Designing a minibinder for a fungal Nudix hydrolase

The surface in question is a patch of strands and loops, with a helix at its edge, where aromatic side chains lie among charged ones. It belongs to a Nudix hydrolase domain-containing protein from Agaricomycetes, and the binder covering it has 69 residues. Structures and effects on binding are all computed here, with no experiment behind them.

Target: MGTLDRRPPVTERSFGIVLVRPTSPPGTQQSGPNSSSSSFQVLLVHQHLRSGSSPSVSTFIALPKGHMDPDDETPLDAAIRELEEETSLRISRSHILCDGATIRERYTNPKNGKEKENTFWIAGLKEGEGEKLVVQEEEVLKAEWVDAAEACDRVTFKETRLILEEALMLLHRFTSQ

Starting binder: MSLKERVRALIQEAIDTGKVLEVTPEEAREVIRVLEEFGHRFAPEYRKEGGKLYLDVIADPYLLVFEVV

This is the structural model for those sequences.
Amino acid sequence: MGTLDRRPPVTERSFGIVLVRPTSPPGTQQSGPNSSSSSFQVLLVHQHLRSGSSPSVSTFIALPKGHMDPDDETPLDAAIRELEEETSLRISRSHILCDGATIRERYTNPKNGKEKENTFWIAGLKEGEGEKLVVQEEEVLKAEWVDAAEACDRVTFKETRLILEEALMLLHRFTSQ
Amino acid sequence: MSLKERVRALIQEAIDTGKVLEVTPEEAREVIRVLEEFGHRFAPEYRKEGGKLYLDVIADPYLLVFEVV
Repeated sequence: MGTLDRRPPVTERSFGIVLVRPTSPPGTQQSGPNSSSSSFQVLLVHQHLRSGSSPSVSTFIALPKGHMDPDDETPLDAAIRELEEETSLRISRSHILCDGATIRERYTNPKNGKEKENTFWIAGLKEGEGEKLVVQEEEVLKAEWVDAAEACDRVTFKETRLILEEALMLLHRFTSQ
Repeated sequence: MSLKERVRALIQEAIDTGKVLEVTPEEAREVIRVLEEFGHRFAPEYRKEGGKLYLDVIADPYLLVFEVV
């Protein structure tokens, strides 16, 4: 009888990457010894929306992710493959940071009521890597590197901002221990 | 029909048809409340265009557009 509230079971899953790299300062390096979490860029994708009638809104800004394919051996393999498919960037398990920690979000799909869970790993490239980005134009309008502080304000959904904030916190813990 | 029930029907119609639907100011506010209550991931923004007021709602992957009358 109670109000025992249990969320419906997850029936749809996607896997993705919070991909970071060190910020490249402009030609003048005046920064002090404090080069903490604010020194990262994050890879963001601009994904196409299904149409409504708004001339000023055609994309949303999010992290690269997607469903598992039958040939993926693990969810992490799916996340790595989706990153490459959407942005052309290839990484391996050796690029995964923070001891493989994952960040998850759950929400209900407004069309079908299904419960969806997205899982993200944190991965890193070296300074200056990942400059050439080739997107899968059917799904992605463009991909871009964005400074972490700006990225949190740029992503479309508050849930994505929370994922980025947790990722940056984990990066800070693991790099400044 | 309650405000909530009407708004749930409007949201479903916007998803199904992709058409711009008319709402009152109170209905527009209820769209936001309904989406929050049912755990949807969405981003709302009001927009003025051509002397008209719209509520644009991004509810991945859909764009829902309501004209506020």

At the start, binder residues 39–41 run alongside the target's Y107 and T108, while I58 and P61 meet the target's loop around L49 and R50. Each design mutates the working design, meaning the best binder so far.

1. F38W and V65L change a helix residue that grazes the target's T108 and a strand residue that grazes its S53. The modelled interface deteriorates. W38 makes a backbone hydrogen bond to T108, but L65 finds no steady partner, and binder R41 loses its hydrogen bond to the target's Y107, possibly the greater cost.

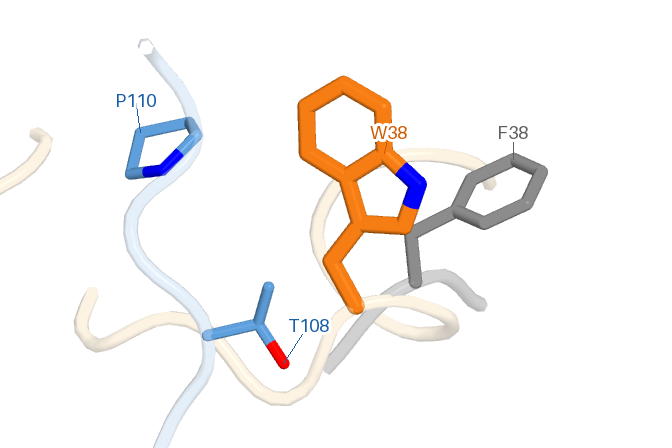
F38W beside target T108 and P110, with the old side chain gray, the new one orange and target residues blue. Dashes in these pictures mark polar contacts in a single prediction; a bond that most other predictions lack is treated as absent in the text.

2. F42Y and A59L alter strand residues in faint contact with the target's F157 and P110, respectively. The pair ranks higher and becomes the working design. Y42 remains peripheral, L59 packs against P110, and binder E36 gains a salt bridge to the target's K158. Leucine plausibly fills space that alanine left open, though neither mutation is tested alone.

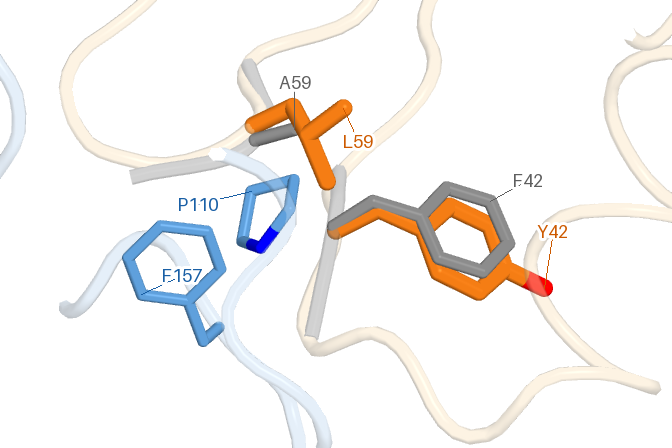
A59L and F42Y with target P110 and F157.

3. P61V replaces a loop proline that lies against the target's R50 and shares a backbone hydrogen bond with it. The modelled interface improves, and valine is kept. It preserves both contacts and adds the target's F60, while binder D60 shifts from the target's F60 and F157 to its P110. Removing the proline ring may let the loop settle more snugly.

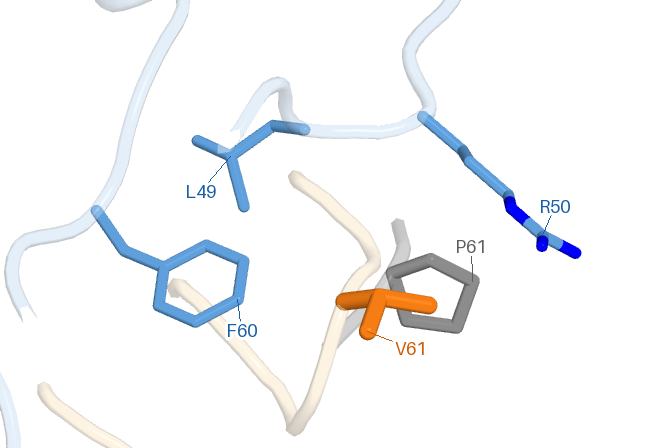
P61V among target L49, R50 and F60.

4. G18D and D60R affect two loops: G18 brushes the target's G52, and D60 rests on its P110. The design is far inferior by the score, with no reliable binding pose predicted. Losing glycine's flexibility or reversing the charge at 60 could each be responsible.

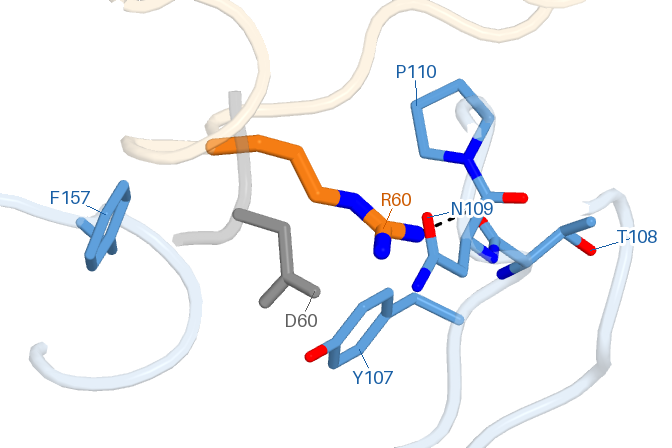
D60R near target Y107, P110 and F157.

5. I15F and F38I swap side chains in the helices, where I15 contacts the target's P110 and F38 skims its T108. This design ranks lower. F15 reaches the target's K111 as well, but I38 has no lasting contact. Binder G39 loses its backbone bond to T108, H40 moves toward the target's Y107 and E159, and the salt bridge to its K158 breaks, suggesting that this edge has slipped.

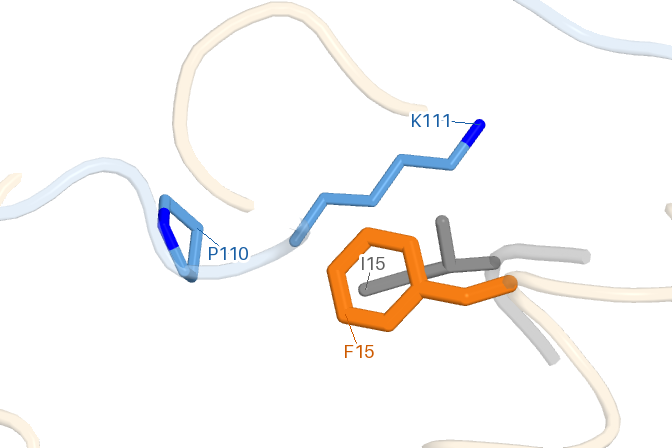
I15F against target P110 and K111.

6. I58Q and V61I come next. Strand residue I58 nestles among the target's L49, V57, T156 and F157, and V61 meets its R50 and F60. The modelled interface deteriorates sharply, leaving no dependable pose. A polar amide probably suits that largely hydrophobic cluster poorly, although the bulkier I61 may contribute.

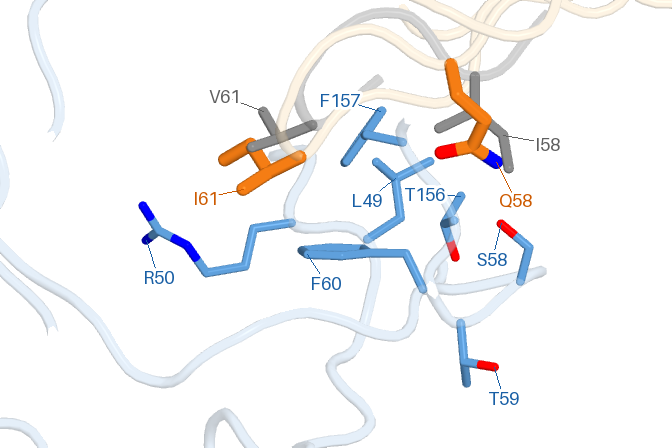
I58Q and V61I with target L49, R50, F60 and F157.

7. Y62M and L63M change neighbours on one strand. Y62 spans the target's R50, P110 and K111, while L63 bonds to R50 through the backbone and touches its S51, P55 and V57. The result ranks much lower, and its placement on the target is uncertain. Flexible methionines may be unable to brace two target loops as the ring and branched chain did.

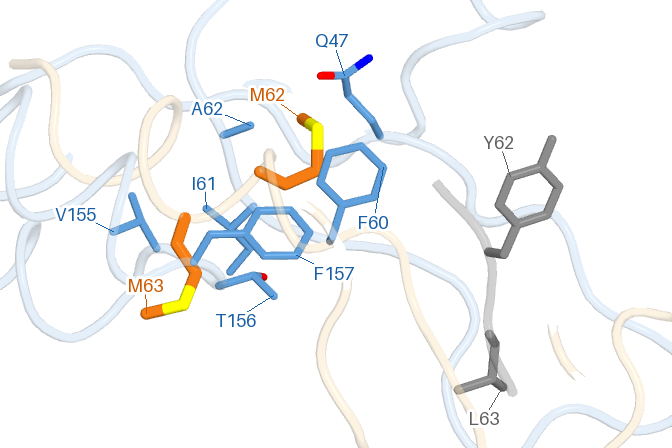
L63M and Y62M, overlaid on the earlier design's pose, with target F60, T156 and F157.

8. F38L accompanies L63M, changing the light contact with the target's T108 and the leucine beside its R50. The design is inferior by the score. L38 still only grazes T108. M63 packs against the target's L49, P55 and V57 without the backbone bond to R50, and binder R47 and D56 both release the target's S56. Since a pose survives here, Y62M probably contributed to the larger loss in design 7.

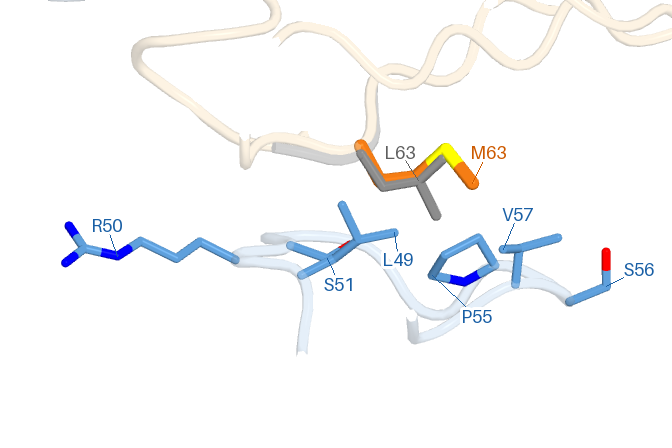
L63M beside target L49, R50, P55 and V57.

9. D16W and E37D are helix mutations: D16 barely reaches the target's K111, and E37 has no steady partner. The ranking falls steeply, and no trustworthy pose emerges. Placing a bulky ring where an acid faced a lysine may be costly, but such sparse contacts leave the cause open.

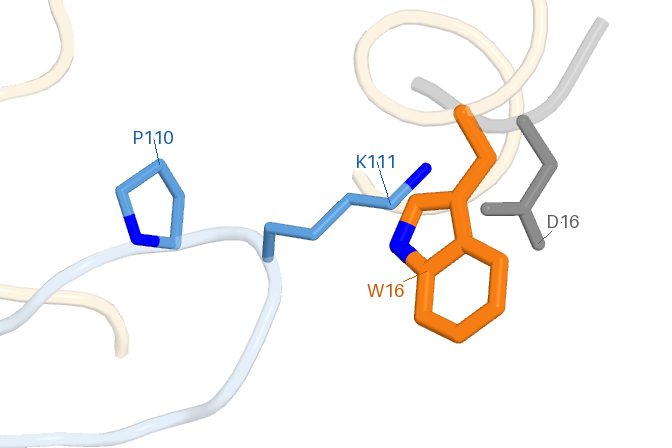
D16W, overlaid on the earlier design's pose, near target P110 and K111.

10. E37S on its own shortens that unpartnered glutamate. The modelled interface deteriorates. Serine makes no steady contact either, yet the binder loses its hold on the target's S51 and S56. The effect looks indirect, perhaps arising from serine's weaker helix preference or the lost negative charge.

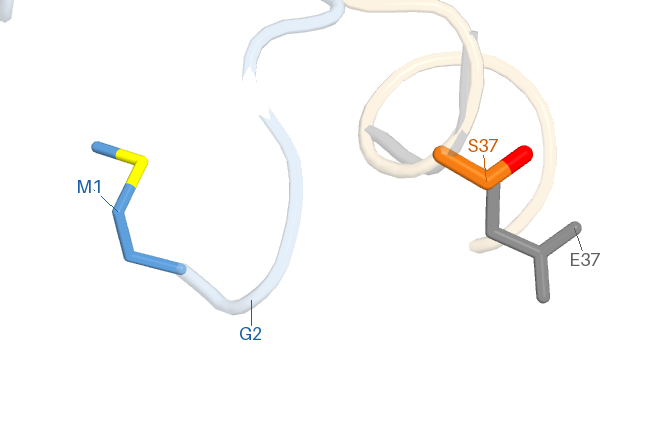
E37S with target M1 and G2.

11. D60K replaces the loop aspartate resting on the target's P110. It ranks far lower, with no credible pose. Together with design 4, this suggests that a long, positive side chain fits badly here, whether through crowding or repulsion from nearby target lysines.

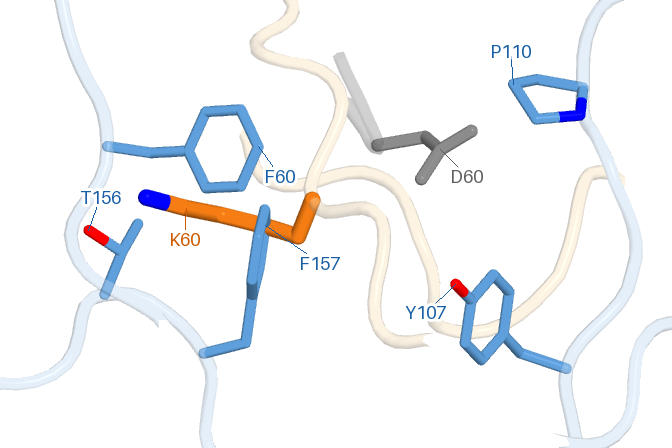
D60K, overlaid on the earlier design's pose, among target F60, Y107, P110 and F157.

12. I58F and V61E revisit the isoleucine between the target's L49 and F157 and the valine against its R50 and F60. The pair is inferior by the score. F58 keeps the old partners and adds the target's F60, while E61 retains the backbone bond to R50 but stops packing against it. Binder D60 gains a hydrogen bond to the target's Y107, but contacts with its S56 disappear and binder Y62 leaves P110. The larger ring may be nudging the binder aside.

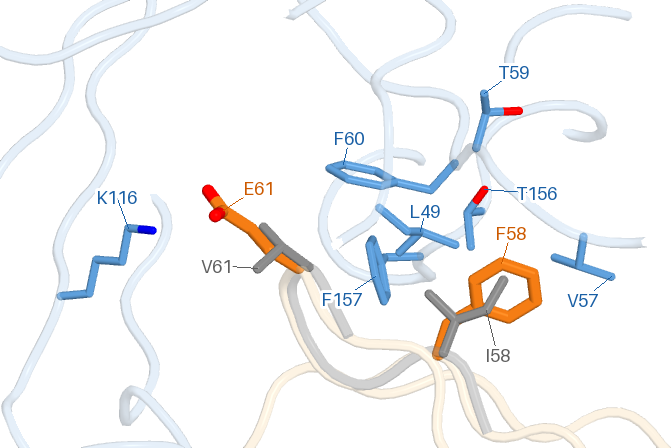
I58F and V61E with target L49, V57, F60 and F157.

13. L59P puts proline in place of the strand leucine that contacts the target's P110. The modelled interface deteriorates severely, and the pose becomes unreliable. Proline lacks a backbone NH and likely distorts the strand that also carries I58.

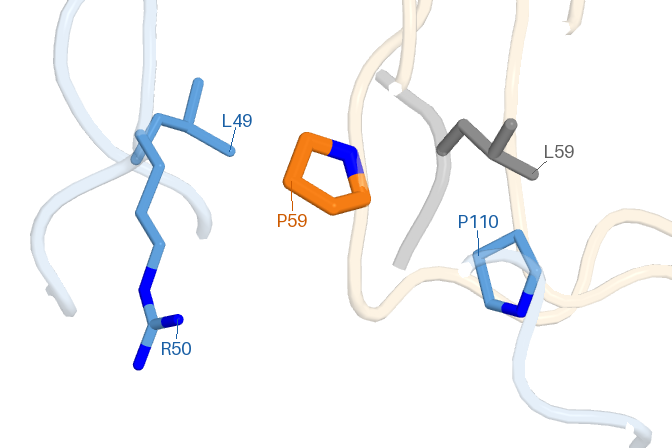
L59P, overlaid on the earlier design's pose, with target L49, R50 and P110.

14. L59M offers the target's P110 an unbranched chain in place of the same leucine. It ranks much lower. M59 still contacts P110 and binder D60 gains the target's Y107, but I15 leaves P110, and both the G39 bond to the target's T108 and the E36 bridge to its K158 vanish. Leucine's shape may help position the surrounding binder.

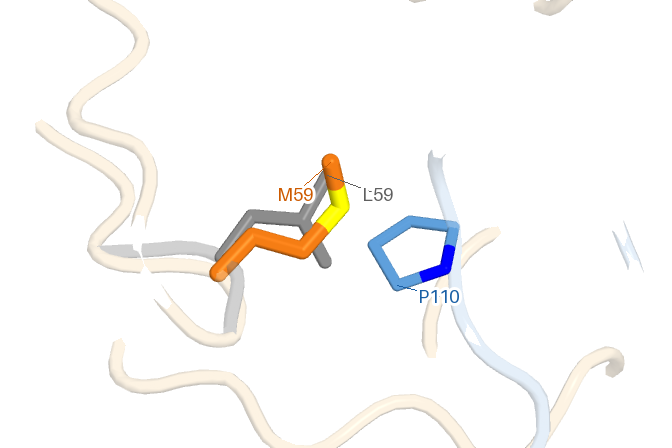
L59M against target P110.

15. R41F replaces a loop arginine that hydrogen-bonds to the target's Y107 and lies along that ring and the target's F157 and E159. The design is greatly inferior by the score. F41 only brushes F157 and E159, and binder G39 and H40 lose their hydrogen bonds to the target's T108, despite new packing by I15 and F38. A rigid, nonpolar ring seems ill suited to this partly acidic spot.

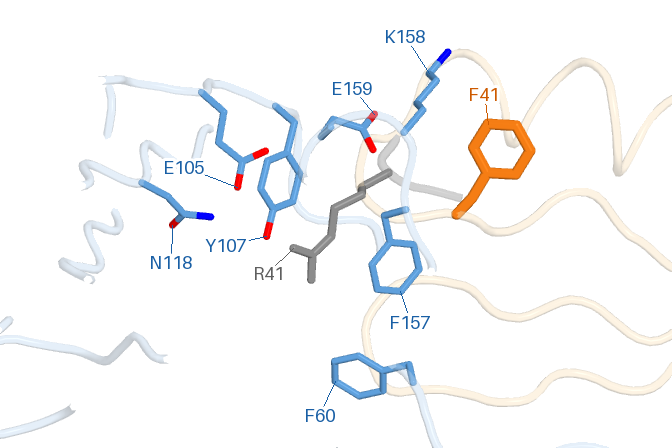
R41F among target E105, Y107, F157 and E159.

16. R29E and F38D put acids on one helix, where R29 has no steady target contact and F38 grazes the target's T108. The modelled interface improves, giving a new working design. E29 remains unpartnered, and D38 forms a backbone hydrogen bond to T108. W38 did so too in design 1, so that bond is an incomplete explanation. Extra negative charge may suit the target's lysines, but the two mutations cannot be separated.

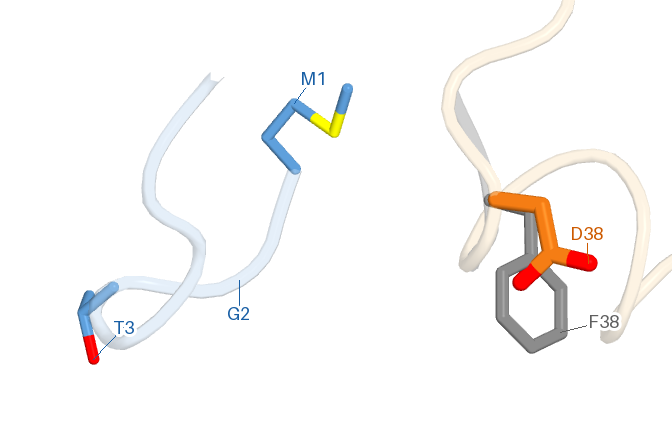
F38D with target M1, G2 and T3.

17. L59M is tried on this updated binder, whose leucine still sits against the target's P110. The design ranks far lower. Methionine keeps that contact, but binder D16 loses a salt bridge to the target's K111, and L63 loses its backbone bond to the target's R50. As in design 14, the losses lie elsewhere, consistent with leucine supporting the overall fit.

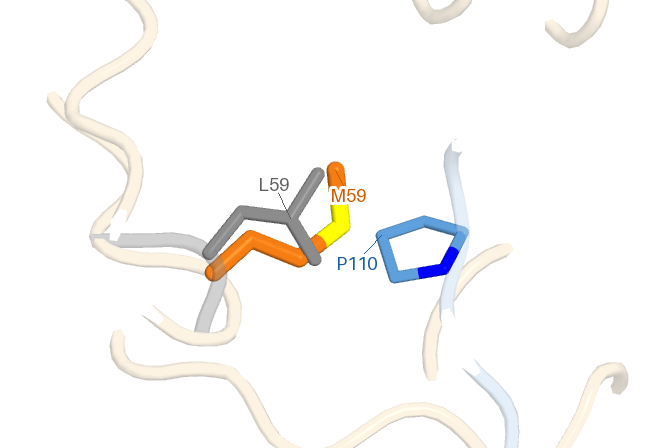
L59M in the updated binder, beside target P110.

18. R41N shortens the arginine, which now forms a salt bridge with the target's E105, hydrogen-bonds to its Y107 and sits near its like-charged K65. The modelled interface deteriorates. N41 still packs against the target's Y107, F157 and E159, and binder D60 gains a salt bridge to its K116, but both of arginine's polar bonds are gone. Those bonds apparently outweigh any repulsion from K65.

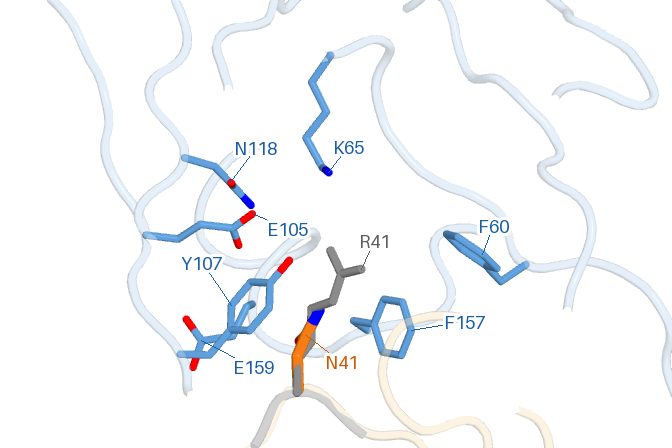
R41N near target K65, E105, Y107 and F157.

The best binder is design 16, carrying R29E, F38D, F42Y, A59L and P61V. It ranks far above the start, and its interface is predicted with confidence.

Final binder: MSLKERVRALIQEAIDTGKVLEVTPEEAEEVIRVLEEDGHRYAPEYRKEGGKLYLDVILDVYLLVFEVV

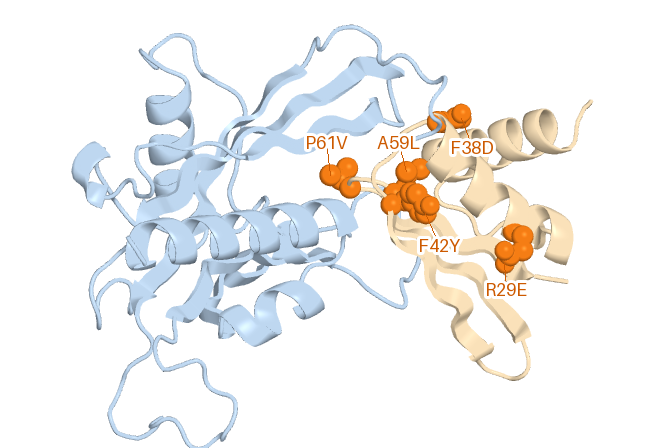
The final complex, with the target pale blue, the binder pale orange and side chains that differ from the start as orange spheres.

The predictions favor a binder that holds the target's T108 through hydrogen bonds from residues 38–40, and its R50 through the backbone at 61 and 63. Arginine at 41 supplies reach and polar bonds toward the target's E105 and Y107. Branched hydrophobic side chains suit the core: I58 against the target's L49 and F157, L59 on its P110, V61 beside its F60, and L63 by its P55 and V57. Tyrosine at 62 links the target's two loops, while acids at 16 and 36 pair with its K111 and K158.

The same predictions argue against proline or methionine at 59, a long positive side chain at 60, phenylalanine or asparagine at 41, and serine at 37. Changes at 58, 62 and 63 also fare poorly, though only paired mutations test them.